A nanobody against a HicB-like antitoxin

The starting design is a 122-residue nanobody that sets all three CDR loops against a HicB-like antitoxin domain-containing protein, covering a site made of strands, a helix and nearby loops.

Target sequence: MKNYRFSVVIEKDRDGYFAFCPELQGCYTQGDTYEEALENVEDAISLHVKDILEAGEELPEVEFISLTSLEVAV

Starting nanobody: EVQLVESGGGLVQPGGSLRLSCAASGFTFSIGTMSWVRQAPGKGLEWIGRIFVGKYTKYNPSLKSLVTISRDNSKNTLYLQMNSLRAEDTATYYCARDNPDRPREKLAFDIWGQGTTVTVSS

Predicted structure:
């Protein structure tokens, strides 16, 4: 079994948690808690990866992933 | 060719139940976020709910207690279970695939079905 690394972004609003994987088009979901959204997006990633591999396609390869926040004065 | 075909509509008495089906072909169903939408005669489109990749669902709050959306990826089929039907639920019901590039918009679809008509009447 080979493990792959994917980015996950989770956003919270009053309707719950929205989660997505930017490396995979259409790979998003929601959850009622942070943990549920993370679990759901992991499942969504697995389904996307399965589809890619069954089609004989290559997975995205990423050497480095970073998320940074910046403070901007206006 | 990409296609969504709804079925299961028809005449039903008030208080009854109905399950609609939507058969998908021409795209990978299991990685599509799918929605149900309805249009009552002379009215605009009303979003019913969606099912994400996997099984998490989100519903229109006004309809949440009346409907259940499910999917069977092995059959490429989306379902809408409706209960306690009322005359105001008379509409054409559509399945649609949510546009993967506009995931936060409720009525942004890139694939539509033809619709199936549900009539709730004595």
């Amino acid at each position: 079994m080979k493990n792959y690394r994917f980015s996950v972004v989770i956003e919270k609003d009053r309707d719950g948690y929205f989660a997505f994987c930017p490396e995979l088009q259409g790979c998003y979901t929601q959850g009622d808690t942070y943990e549920e959204a993370l679990e759901n997006v992991e499942d969504a990633i697995s389904l996307h990866v399965k589809d890619i591999l069954e089609a004989g396609e290559e997975l995205p390869e990423v050497e480095f992933i970073s998320l940074t926040s910046l403070e901007v004065a206006v | 060719e990409v296609q969504l075909v709804e079925s299961g509509g028809g005449l039903v008495q008030p208080g009854g139940s109905l399950r609609l089906s939507c058969a998908a072909s021409g795209f990978t169903f299991s990685i599509g976020t799918m929605s149900w939408v309805r249009q009552a005669p002379g009215k605009g489109l009303e979003w019913i709910g969606r099912i994400f990749v996997g099984k998490y669902t989100k519903y229109n709050p006004s309809l949440k207690s009346l409907v259940t959306i499910s999917r069977d990826n092995s059959k490429n089929t989306l379902y809408l279970q409706m209960n306690s039907l009322r005359a105001e639920d008379t509409a054409t019901y559509y399945c649609a695939r949510d546009n993967p590039d506009r995931p936060r918009e409720k009525l942004a679809f890139d694939i539509w079905g033809q619709g199936t008509t549900v009539t709730v009447s004595s």

Numbering runs sequentially along each chain and follows no antibody scheme. In CDR1, T28 and I31 meet the target helix around D51, and T33 hydrogen-bonds to target Y28. CDR2 lays F52 across target Y28, T29 and Q30, with further contacts from V53, Y56 and K58. CDR3 reaches target Q25, F18 and Y28, and its R104 forms a salt bridge with target E11. All structures and outcomes here are computed predictions, untested by experiment.

Trial 1 changes V to Y at position 53 in CDR2 and is predicted to diminish binding sharply. The valine rests against A44 and L47 on the target helix, whereas the tyrosine variant cannot be placed reliably. The ring is probably too large for this hydrophobic patch.

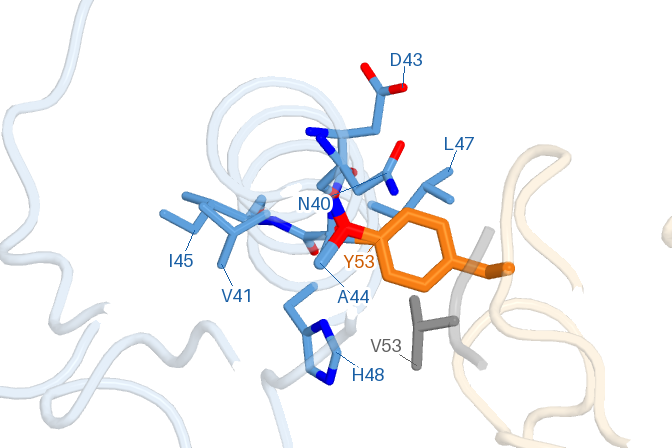
V to Y at position 53, with the old side chain gray, the new one orange and target residues, including A44 and L47, blue. The close-ups each come from a single predicted structure, whose polar contacts are dashed; the text counts only contacts that most of the models share.

Trial 2 combines T to I at position 57 with N to D at position 99, and the score is about level. Binder residue 57 has no lasting target contact in either form, and residue 99 only grazes target Y28. The starting design remains the current lead.

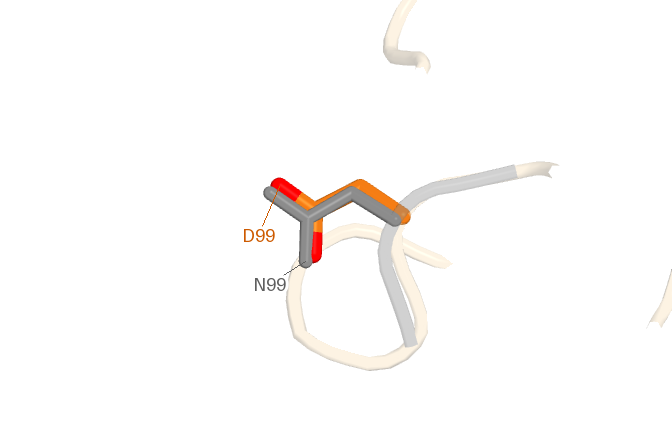
N to D at position 99, with no target residue close enough to draw.

Trial 3, P to W at position 103 in CDR3, is far inferior by the score. Proline sits against the aromatic rings of target F18 and Y28; with tryptophan, no dependable arrangement emerges. Added bulk or the loss of proline's backbone constraint could be responsible.

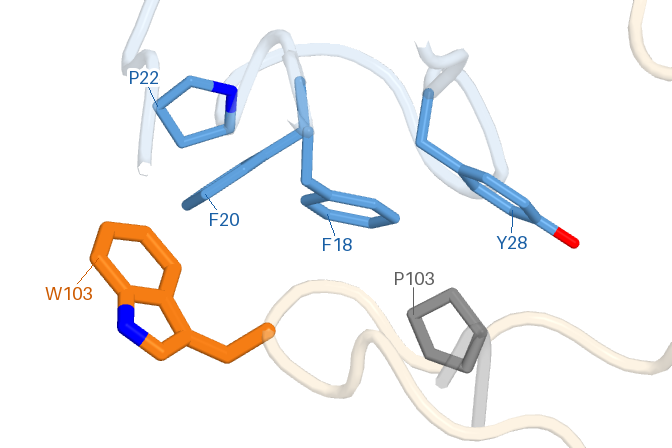
P to W at position 103, overlaid on the earlier pose beside target F18, F20, P22 and Y28.

In trial 4, Y to A at position 56 in CDR2 is expected to enhance affinity. The tyrosine lies along target Q30, G31 and E36 and hydrogen-bonds to D32, while alanine touches target N40 instead. Perhaps accommodating the ring costs more than its contacts return. The alanine variant becomes the current lead.

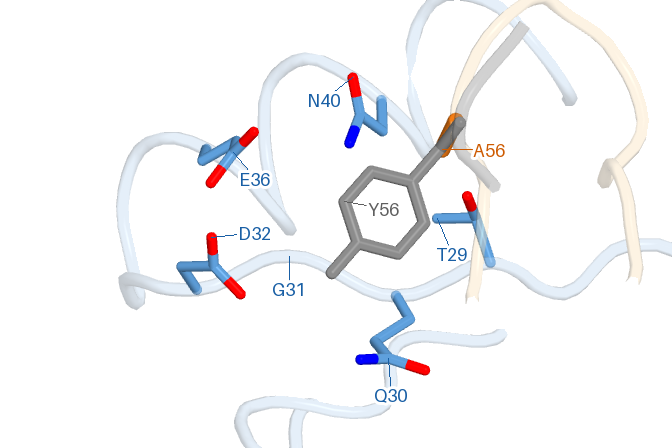
Y to A at position 56, near target Q30, D32, E36 and N40.

Trial 5 changes D to T at position 101 in CDR3 and is expected to reduce affinity greatly. The aspartate's hydrogen bond to target Q25 disappears, and threonine finds no stable partner. Binder R104 gains packing against target E11, apparently too little to compensate.

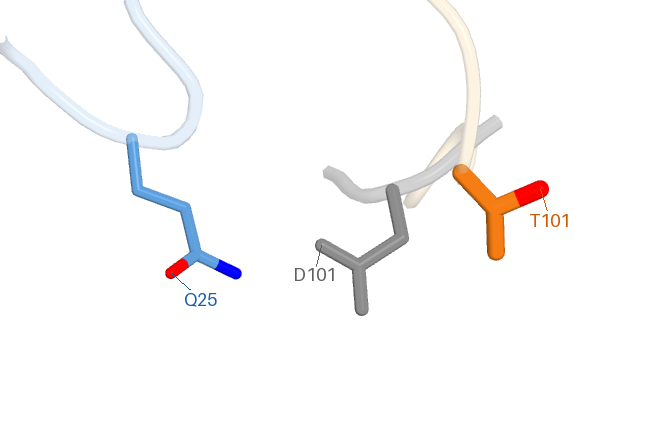
D to T at position 101, beside target Q25.

Trial 6, N to Y at position 99 in CDR3, is far inferior by the score. Asparagine only brushes target Y28, and tyrosine holds no contact. The contacts do not explain so large a drop, though a bulky ring might disturb the loop's shape.

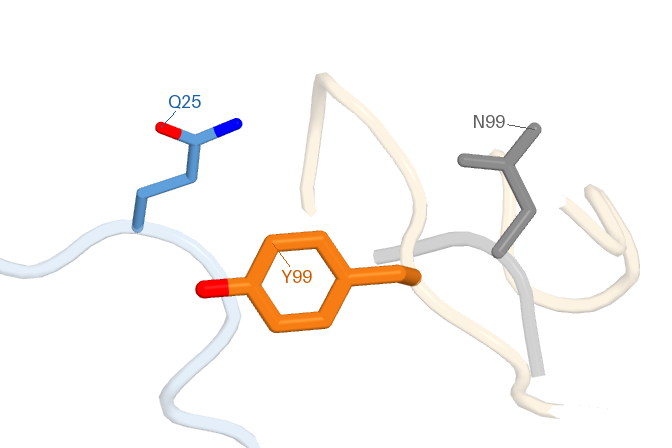
N to Y at position 99, with target Q25.

In trial 7, T to S at position 28 in CDR1 is predicted to boost binding. In the current lead, threonine only presses against target D51, whereas serine hydrogen-bonds to it. Dropping the methyl group may let the hydroxyl approach the carboxylate more comfortably. Serine is carried forward with A56.

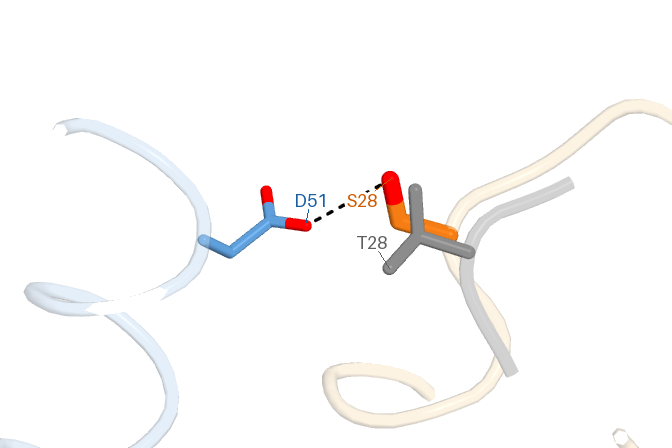
T to S at position 28, beside target D51.

Trial 8 changes F to Q at position 52 in CDR2 and is predicted to diminish binding severely. Phenylalanine covers the target strand at Y28, T29 and Q30, and the glutamine variant has no trustworthy placement. A flexible polar chain seems a poor substitute for that flat hydrophobic face.

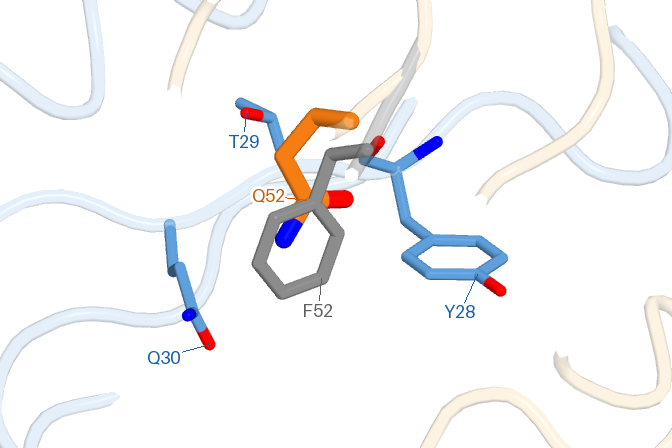
F to Q at position 52, with target Y28, T29 and Q30.

Trial 9 pairs P to N at position 100 with P to V at position 103 and is inferior by the score. Proline 100 skims target Q25, G26 and Y28, while asparagine settles on G26. Valine keeps the contacts with target F18 and Y28, but binder R104 loses F18. Removing both prolines may loosen CDR3, although neither replacement can be blamed individually.

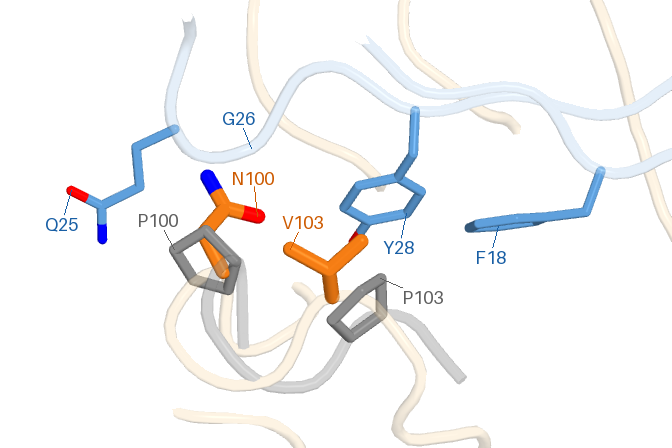
P to N at position 100 and P to V at position 103, with target F18, Q25, G26 and Y28.

In trial 10, S to Y at position 28 is expected to reduce affinity greatly. Serine's hydrogen bond to target D51 gives way to a glancing touch, presumably because tyrosine carries its hydroxyl too far out. Elsewhere, binder K58 loses its packing and salt bridge with target D15, while binder A56 picks up target N40.

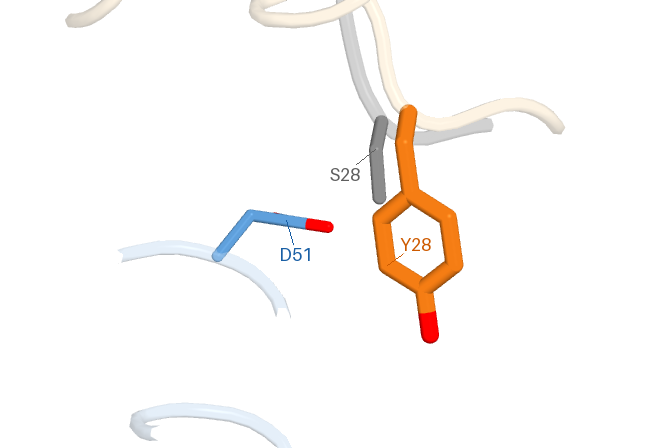
S to Y at position 28, beside target D51.

Trial 11 combines I to L at position 31 with D to F at position 101 and is predicted to diminish binding. Leucine retains target H48 and D51 and adds L47, while phenylalanine trades the hydrogen bond to target Q25 for packing. Binder S28 also loses its hydrogen bond, and binder K58 its salt bridge. The polar losses may outweigh the added packing, but the two replacements cannot be separated.

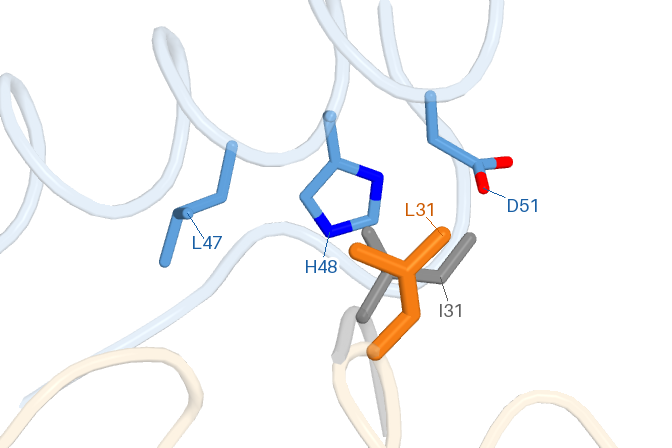
I to L at position 31, with target L47, H48 and D51.

Trial 12, T to W at position 33 in CDR1, is far inferior by the score. Both residues lean on target Y28, but tryptophan hydrogen-bonds to the backbone of target G26 instead of to Y28. Binder V53 also gains target H48, suggesting that the large ring shifts how the nanobody sits.

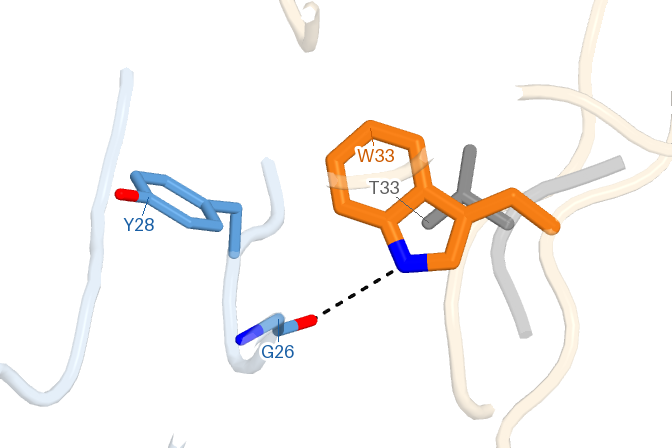
T to W at position 33, with target G26 and Y28.

Trial 13 joins D to N at position 98 with D to T at position 101, and the pair is expected to enhance affinity. Residue 98 grazes target Y28 before and after, while threonine rests on target Q25 without the aspartate's hydrogen bond. Binder K58 loses its salt bridge to target D15, and binder P103 its contact with target F18, so the contacts do not explain the gain. Since T101 alone fares badly in trial 5, its effect seems to depend on context, plausibly on N98. Both replacements enter the current lead.

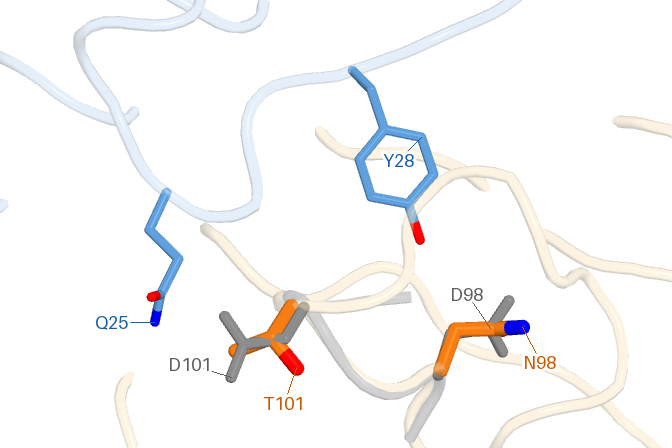
D to N at position 98 and D to T at position 101, with target Q25 and Y28.

Trial 14 applies S to T at position 28 and A to Y at position 56, and is inferior by the score. Threonine keeps the hydrogen bond to target D51 and adds packing. Where alanine only skims the target, tyrosine recovers Q30, G31, D32 and E36. Richer contacts again fail to help, in line with trials 4 and 7.

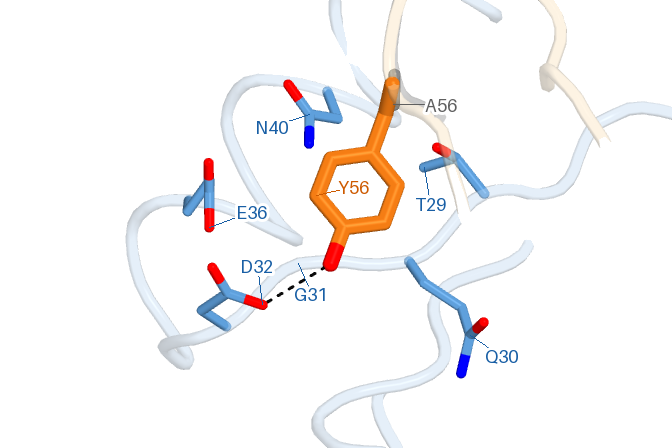
A to Y at position 56, near target Q30, D32, E36 and N40.

In trial 15, R to F at position 50 together with T to R at position 101 is predicted to diminish binding. Position 50 in CDR2 gives up its faint contact with target Y28 and Q30. The new arginine hydrogen-bonds to target Q25, but binder K58 loses its bond to the backbone of target D15. Either replacement could be responsible.

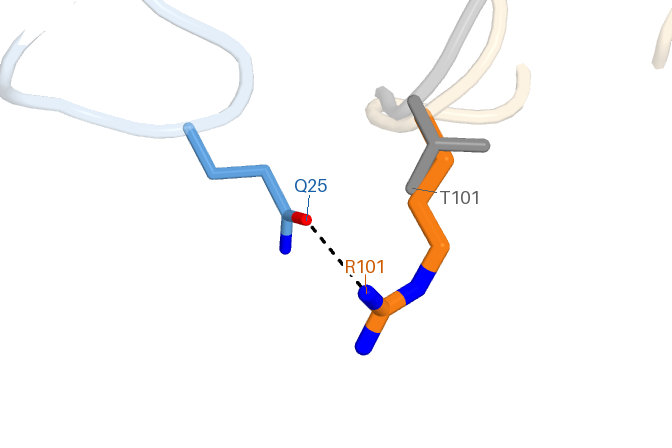
T to R at position 101, beside target Q25.

Trial 16 changes I to R at position 31 and is expected to reduce affinity. Arginine keeps target H48 and D51, reaches I52, and forms salt bridges with D51 and E57. These contacts do not account for the decline; ordering and desolvating a long charged chain may cost more than it earns.

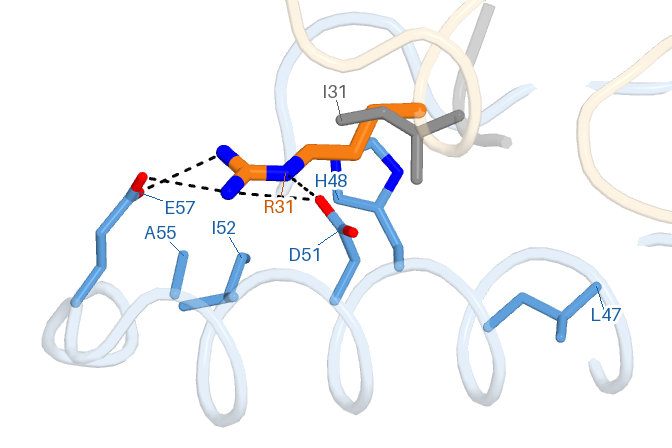
I to R at position 31, with target H48, D51, I52 and E57.

Trial 17, N to D at position 99, leaves the score essentially unchanged. Neither residue engages the target consistently, and the current lead stands.

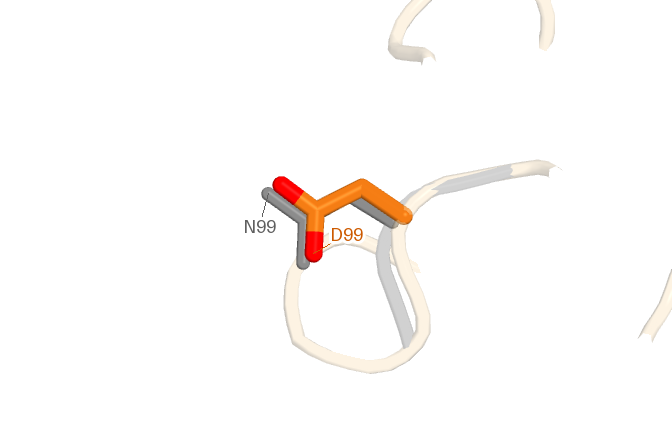
N to D at position 99, with no target residue near enough to show.

The best design is the one from trial 13, carrying S28, A56, N98 and T101. It is far superior to the start by the score, and its interface is predicted with confidence.

Final nanobody: EVQLVESGGGLVQPGGSLRLSCAASGFSFSIGTMSWVRQAPGKGLEWIGRIFVGKATKYNPSLKSLVTISRDNSKNTLYLQMNSLRAEDTATYYCARNNPTRPREKLAFDIWGQGTTVTVSS

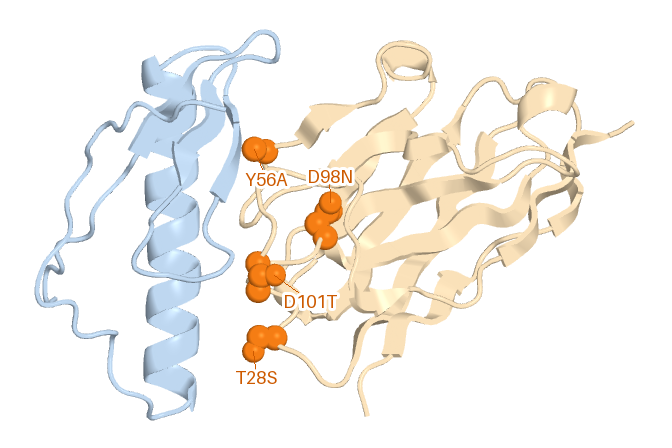
The whole final complex, with the target pale blue, the binder pale orange and side chains that differ from the start as orange spheres.

The predictions favor a closely fitted hydrophobic center: aromatic F52 across the target strand from Y28 to Q30, compact V53 against target A44 and L47, and T33 and P103 on target Y28. Along the target helix, they favor a small hydroxyl at binder position 28 to bond with D51, and isoleucine at position 31 against H48 and D51. Binder K58 and R104 supply polar links to target D15 and E11, though neither is varied here.

Elsewhere in the binder, alanine is preferred to tyrosine at 56, T101 is favored only in the design that also has N98, and position 99 accepts asparagine or aspartate. The predictions argue against large aromatic replacements at 28, 33, 53, 99 and 103, against glutamine at 52, and against arginine at 31. On this surface, a compact side chain that fits tends to be favored over a larger one that touches more of the target.